# Design review: a minibinder for an ATP-dependent Zn protease

The target is an ATP-dependent Zn protease from Alphaproteobacteria.

Target sequence: MRLKSGIWVAAYIRRVQIEGAQAMLRRRGAEEAGAVFIKISRLDGTAEVFAPAPQTAFDEARPSDRAFIRALKTQPATEADAEAYLARQIKFDPDIWIVEVEDRAGRSFLDTVVT

Starting binder sequence: MSIKEKYEDLKKKLKEYSKDSDKQIETATKLYVELANERGKGDTEEAILYSAIVKYQLAMLYAKKDGDKELYEESKKKKEELESKLQ

Here is the predicted structure of the unmutated complex.
């Protein structure tokens, strides 16, 4: 069982800010279980989006933290690519959360990223 | 058009489209993407500031459509703080 999405998002934003980067809630989703999307802007016209990763049904020993994958395949991905992707996700699932982080090093501040 | 003129045009269009949230969001997203392209060509303080302003404007538009009063007001405050730096 994992944290409610709203609680997870609030904790994530605070962690990013403690680490010295800027984070903002771009869009609030469903509090209980809305999917969480993380956009990282490098402030140079490039960005990445981290989308929810599938979780296996038998991985009960995994931490309650959420797993993410890189959603954009282009390297370097542009801010335009990121925004177009997010707009499509909102239209497909209006319950999603969107957090935007600004960090010139492109840090995701995520514990679990699946490659 | 200059970035300032594009932002003023966005504000006019948001008033014009006041009853069409999807069109407001689409219009603001288009400007945000244009500003991202400008930043990719050579990031200026003006482009960074207007990008941040439009980003909060976009958050306000989604919050309005969603009925999220708290996020709307938080985003508006941030946007207004940034706008004060345009003087």
């Amino acid at each position: 069982m994992r944290l409610k999405s709203g609680i997870w998002v609030a904790a994530y934003i605070r962690r990013v800010q403690i680490e010295g980067a800027q984070a903002m809630l771009r869009r609030r989703g469903a509090e209980e279980a809305g999917a969480v999307f993380i956009k990282i802007s490098r402030l140079d016209g490039t960005a990445e989006v981290f989308a929810p990763a599938p979780q296996t049904a038998f991985d009960e020993a995994r931490p309650s933290d959420r797993a993410f994958i890189r959603a954009l395949k282009t390297q370097p991905a542009t801010e335009a690519d990121a925004e177009a992707y997010l707009a499509r996700q909102i239209k497909f699932d209006p319950d999603i959360w969107i957090v935007e982080v600004e960090d010139r090093a492109g840090r995701s501040f995520l514990d679990t990223v699946v490659t | 058009m200059s970035i300032k003129e594009k932002y003023e045009d966005l504000k006019k269009k948001l008033k014009e489209y006041s009853k069409d949230s999807d069109k407001q969001i689409e219009t603001a997203t288009k400007l945000y993407v244009e500003l991202a392209n400008e930043r990719g060509k050579g990031d200026t303080e003006e482009a960074i500031l207007y990008s941040a302003i439009v980003k909060y404007q976009l958050a306000m538009l989604y919050a309005k459509k969603d009925g999220d009063k708290e996020l709307y007001e938080e985003s508006k405050k941030k946007k207004e703080e940034l706008e004060s730096k345009l003087q």

All structures here are computed models of binder and target together, and all outcomes are predictions from them rather than measurements.

## Helix 3 and its surroundings

The first candidate carries K55W, in helix 3. Following this substitution, the binder is predicted to bind far less tightly than the starting design, which remains the incumbent. Binder Lys55 lies against target Met24, Arg26 and Glu100 and forms a salt bridge with Glu102. Tryptophan yields no reliable model of the complex, so lost charge and added bulk are only likely causes.

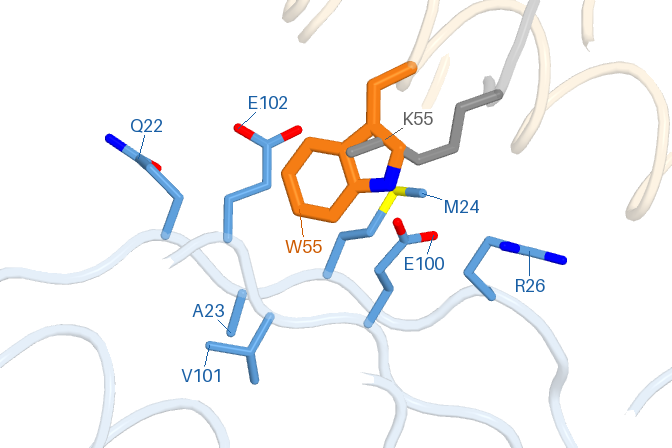
K55W near target Met24, Arg26, Glu100 and Glu102, with the old side chain gray, the new one orange and target residues blue. Only one of the repeated predictions is pictured each time, with dashes for its possible hydrogen bonds; only those that persist from model to model count as bonds in the text.

The next candidate makes K19E, in a binder loop. When it is modeled, the complex is essentially unaffected, and the incumbent stays. Neither lysine nor glutamate keeps a lasting contact with the target, which probably explains why reversing the charge matters so little.

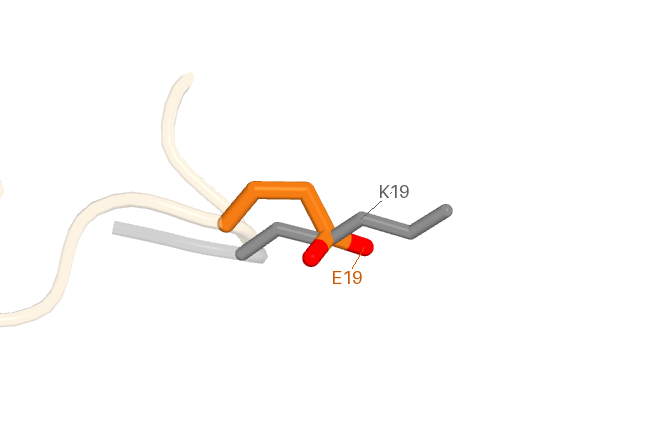
K19E, with no target residue close enough to be drawn.

In helix 4, the substitution is L71K. Relative to the incumbent, it is predicted to strongly disfavor complex formation. Binder Leu71 rests against target Leu25 and Arg27, whereas the lysine variant cannot be placed with confidence. A positive charge plausibly fits poorly beside a nonpolar leucine and the target's Arg27 and Arg28.

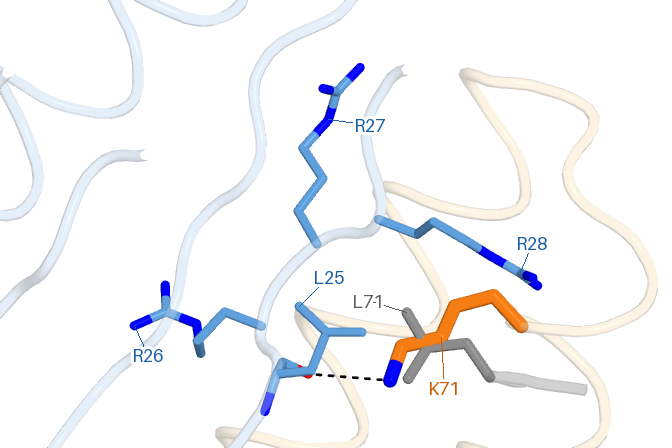
L71K beside target Leu25, Arg26, Arg27 and Arg28.

K55Y returns to helix 3. With this substitution, the binder is expected to hold the target much less tightly. No dependable bound arrangement emerges, so the tyrosine's contacts are unknown. Its hydroxyl can form hydrogen bonds, but a neutral ring cannot reproduce the lysine's salt bridge to target Glu102.

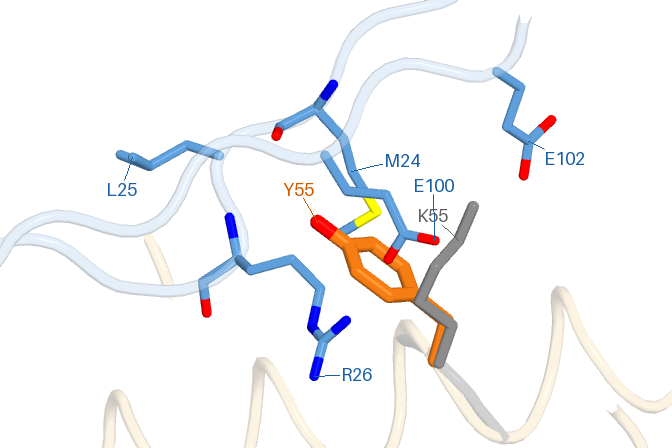
K55Y laid onto the earlier design's pose, with target Met24, Leu25, Arg26, Glu100 and Glu102.

## Helix 4 and the loop before it

This candidate places S75N in helix 4. When it is modeled, the complex is stabilized, and the variant becomes the incumbent. Binder Ser75 has no persistent contact, while the longer asparagine just reaches target Met24 and Leu25. It may improve the fit against that strand, although so light a touch is only a partial explanation.

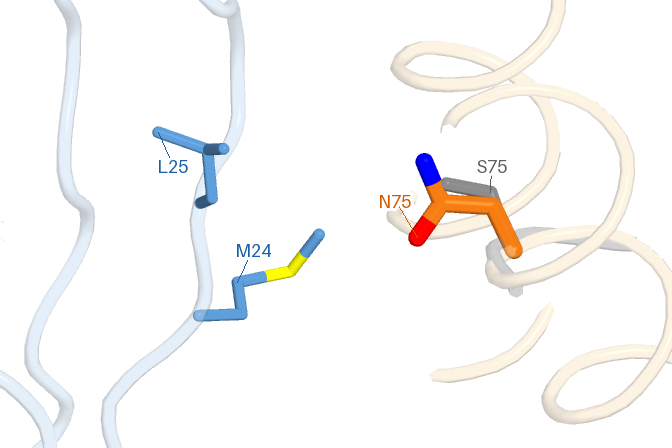
S75N beside target Met24 and Leu25.

N75A changes the same position again. Relative to the new incumbent, it seems in the model to disfavor complex formation sharply, so Asn75 is kept. Alanine loses the glancing contact with target Met24 and Leu25, while binder Lys55 gains one with target Arg26. Serine and alanine both fall short of the strand, suggesting that reach matters, but the contacts do not explain the size of the loss.

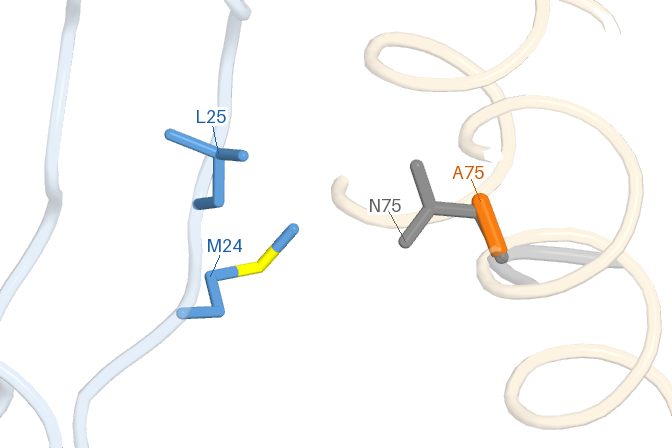
N75A beside target Met24 and Leu25.

D68L alters the loop before helix 4. Following this substitution, the binder is predicted to bind about as tightly as the incumbent, and Asp68 stays. Its salt bridge to target Arg28 gives way to leucine packing against the same arginine. Elsewhere, binder Arg39 pairs with target Glu102 and binder Tyr62 meets target Arg27, while binder Leu71 leaves target Leu25 and Arg27. These gains and losses may roughly cancel.

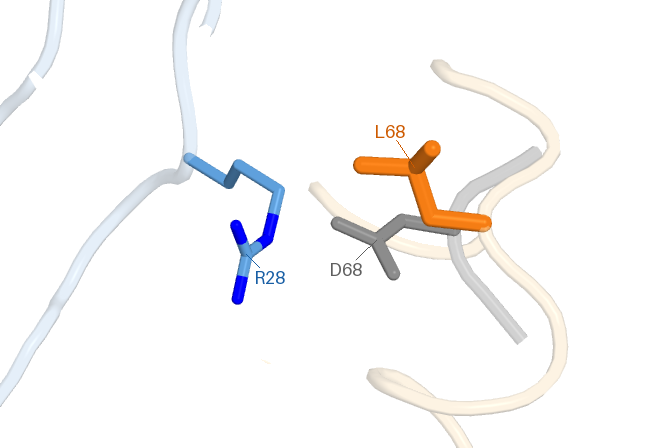
D68L beside target Arg28.

## Helix 2 and the neighboring helices

The next candidate introduces A36R in helix 2. When it is modeled, the complex is greatly destabilized. Binder Ala36 sits against target Glu79, and although arginine could in principle pair with that glutamate, the variant has no trustworthy bound structure. The likeliest reading is that a space suited to a methyl group cannot take such a long side chain.

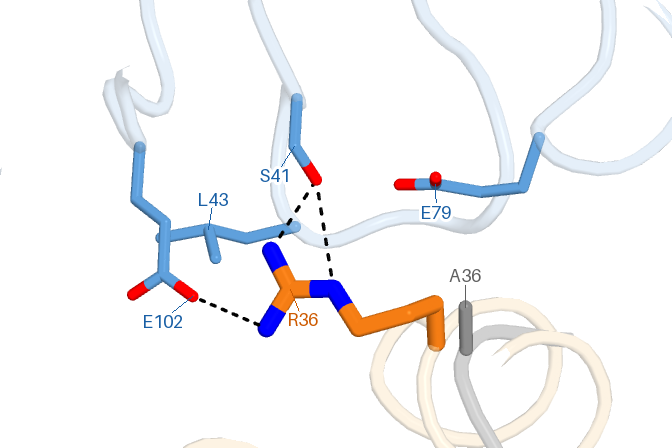
A36R among target Ser41, Leu43, Glu79 and Glu102.

I3L lies in helix 1. Compared with the incumbent, it seems to leave predicted complex formation unchanged, and it is not carried forward. The two side chains are similar in size and hydrophobicity, and neither engages the target consistently.

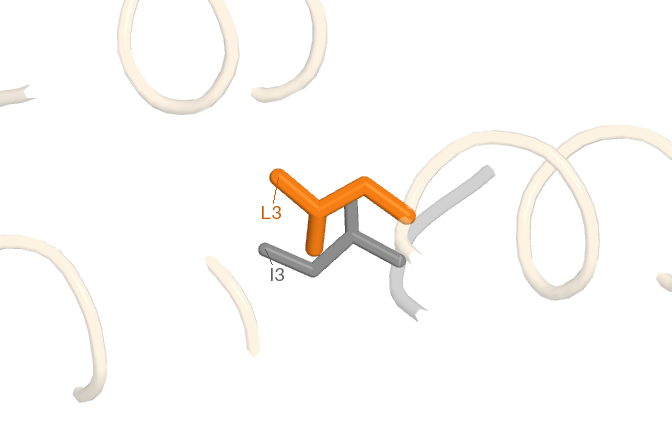
I3L, with no target residue near enough to be shown.

Back in helix 2, the candidate is Y32K. Following this substitution, the binder is expected to bind less tightly. Binder Tyr32 lies against target Glu83 and Glu100 and hydrogen bonds to the latter. Lysine forms salt bridges with both, but also brings its charge close to target Arg26 and Lys39, and that repulsion may outweigh the pairing. Binder Leu58 and Tyr62 also gain contact with target Arg26, while binder Leu71 loses target Arg27.

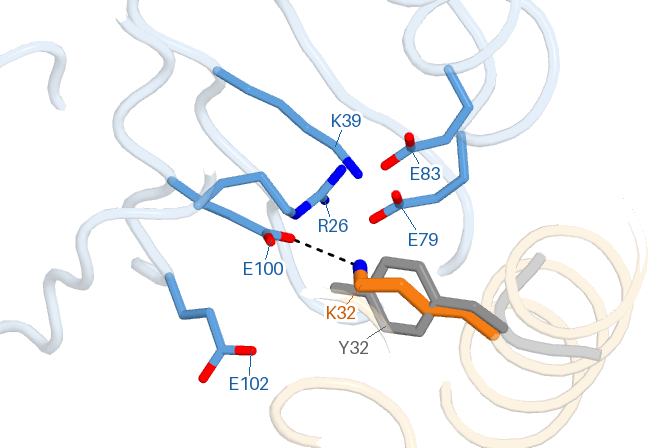
Y32K among target Arg26, Lys39, Glu83 and Glu100.

K55L puts an aliphatic side chain in helix 3. In the model, the complex is heavily destabilized. The incumbent's Lys55 touches target Met24 and pairs with Glu102, whereas leucine nestles against Met24, Arg26 and Glu100 with no salt bridge. Binder Ala59 gains contact with target Arg26, and binder Leu71 loses target Arg27. Since leucine does fit, the missing charge looks like the main cost.

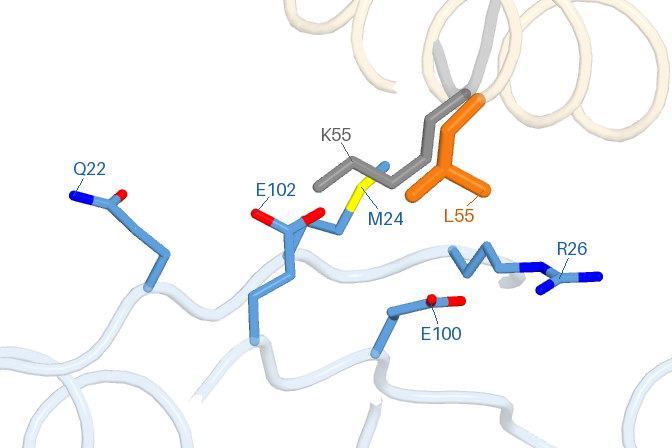
K55L among target Met24, Arg26, Glu100 and Glu102.

G40Y sits toward the end of helix 2. Relative to the incumbent, it is computed to make complex formation much less favorable. Binder Gly40 only grazes target Asp44 and Gly45, while tyrosine presses against both. Binder Lys55 gains contact with target Arg26, but binder Tyr32 loses its packing against target Glu100. The ring may prop the helix away from a target loop that glycine lets it approach.

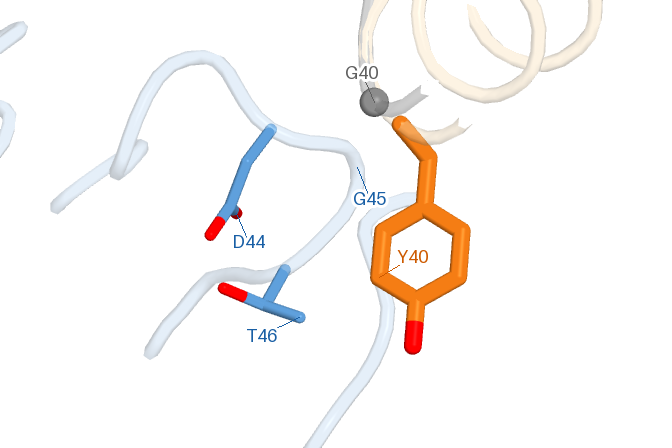
G40Y beside target Asp44, Gly45 and Thr46.

## The face formed by helices 2 and 3

This candidate makes K65R in helix 3. After the substitution, predicted binding is about as tight as the incumbent's, so Lys65 stays. The lysine has no sustained contact, and arginine merely brushes target Ile90. Keeping the charge and adding a marginal touch apparently changes little.

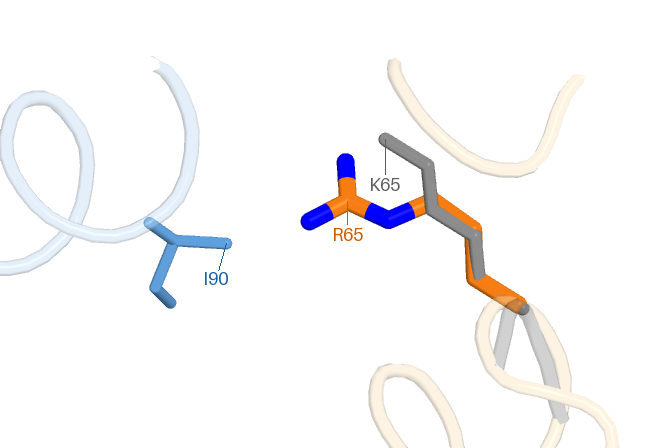
K65R beside target Ile90.

K55Y is now tried on the design carrying Asn75. When it is modeled, the complex is again severely destabilized. The lysine that touches target Met24 and pairs with Glu102 is gone, and no convincing placement is found for the variant. Whatever Asn75 contributes, it does not appear to make tyrosine tolerable here.

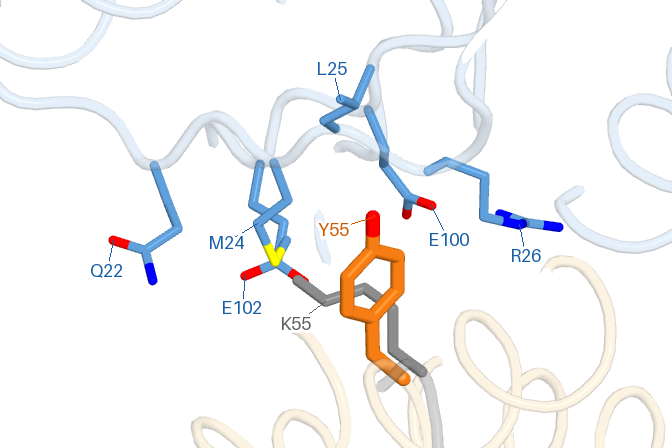
K55Y among target Gln22, Met24, Arg26, Glu100 and Glu102.

K55E reverses the charge at that position. Relative to the incumbent, it is predicted to weigh heavily against complex formation. There is no reliable complex from which to read new contacts. Glutamate presumably turns the attraction to target Glu102 into repulsion, with target Glu100 also close by.

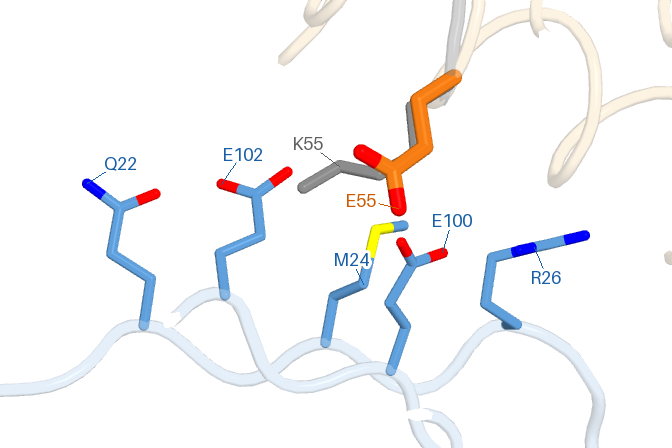
K55E among target Met24, Arg26, Glu100 and Glu102.

Y32N puts a small amide in helix 2. Following this substitution, the binder is predicted to bind more tightly, and it becomes the incumbent. Asparagine gives up the ring's packing against target Glu83 and Glu100 but keeps a hydrogen bond to Glu100.

Binder Asn37 gains a hydrogen bond to the backbone of target Gly45, and binder Arg39 gains a salt bridge to target Glu102 and a backbone hydrogen bond with target Arg104. Meanwhile, binder Val33 leaves target Ala80 and Glu83, and binder Leu71 leaves target Arg27. The shorter side chain may let helix 2 settle differently, without the repulsion that lysine brings.

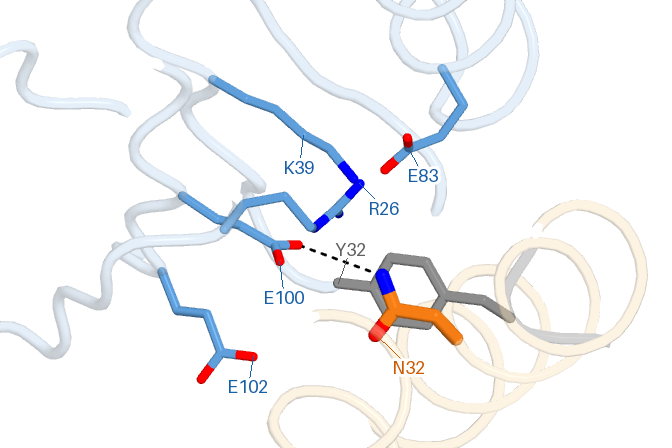
Y32N among target Arg26, Lys39, Glu83, Glu100 and Glu102.

## The interface as a whole

The best design carries S75N and Y32N. It is predicted to bind far better than the starting design, and its interface is modeled with confidence.

Final binder sequence: MSIKEKYEDLKKKLKEYSKDSDKQIETATKLNVELANERGKGDTEEAILYSAIVKYQLAMLYAKKDGDKELYEENKKKKEELESKLQ

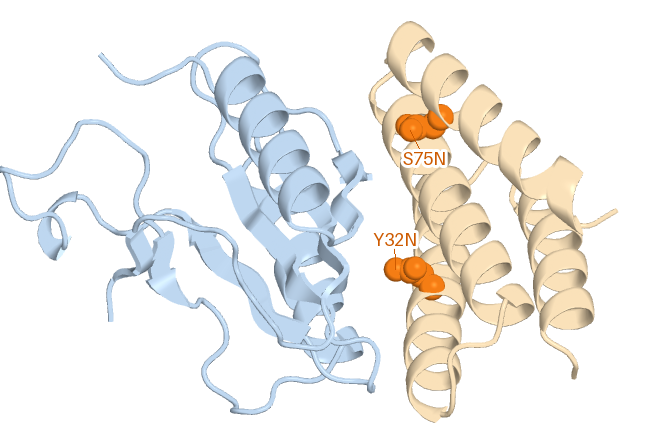
The whole final complex, with the target pale blue, the binder pale orange and the side chains changed by Y32N and S75N as orange spheres.

The predictions most clearly favor lysine at binder position 55, where in the final model it lies against target Met24 and pairs with both Glu100 and Glu102. Aromatic, aliphatic and acidic replacements all fare far worse. Nearby, binder Tyr56 covers target Met24, and binder Leu58, Ala59 and Tyr62 gather around target Arg26, though these positions are untested.

Along helix 2, the predictions favor compact residues: a neutral hydrogen bond donor at 32 for target Glu100, alanine at 36, and glycine at 40, whose backbone bonds to that of target Leu43. Toward the target's Leu25 to Arg28 stretch, they favor leucine over lysine at 71 and asparagine over smaller residues at 75, although Asn75 has no firm contact in the final model. Binder Asp43, Asp66 and Asp68 pair with target Arg104, Arg27 and Arg28 respectively, with leucine serving about as well at 68.

By these predictions, little comes of the substitutions tried at binder positions 3, 19 and 65. The things to avoid are bulk at 36 and 40, positive charge at 32 and 71, a shorter side chain at 75, and the loss of the positive charge at 55.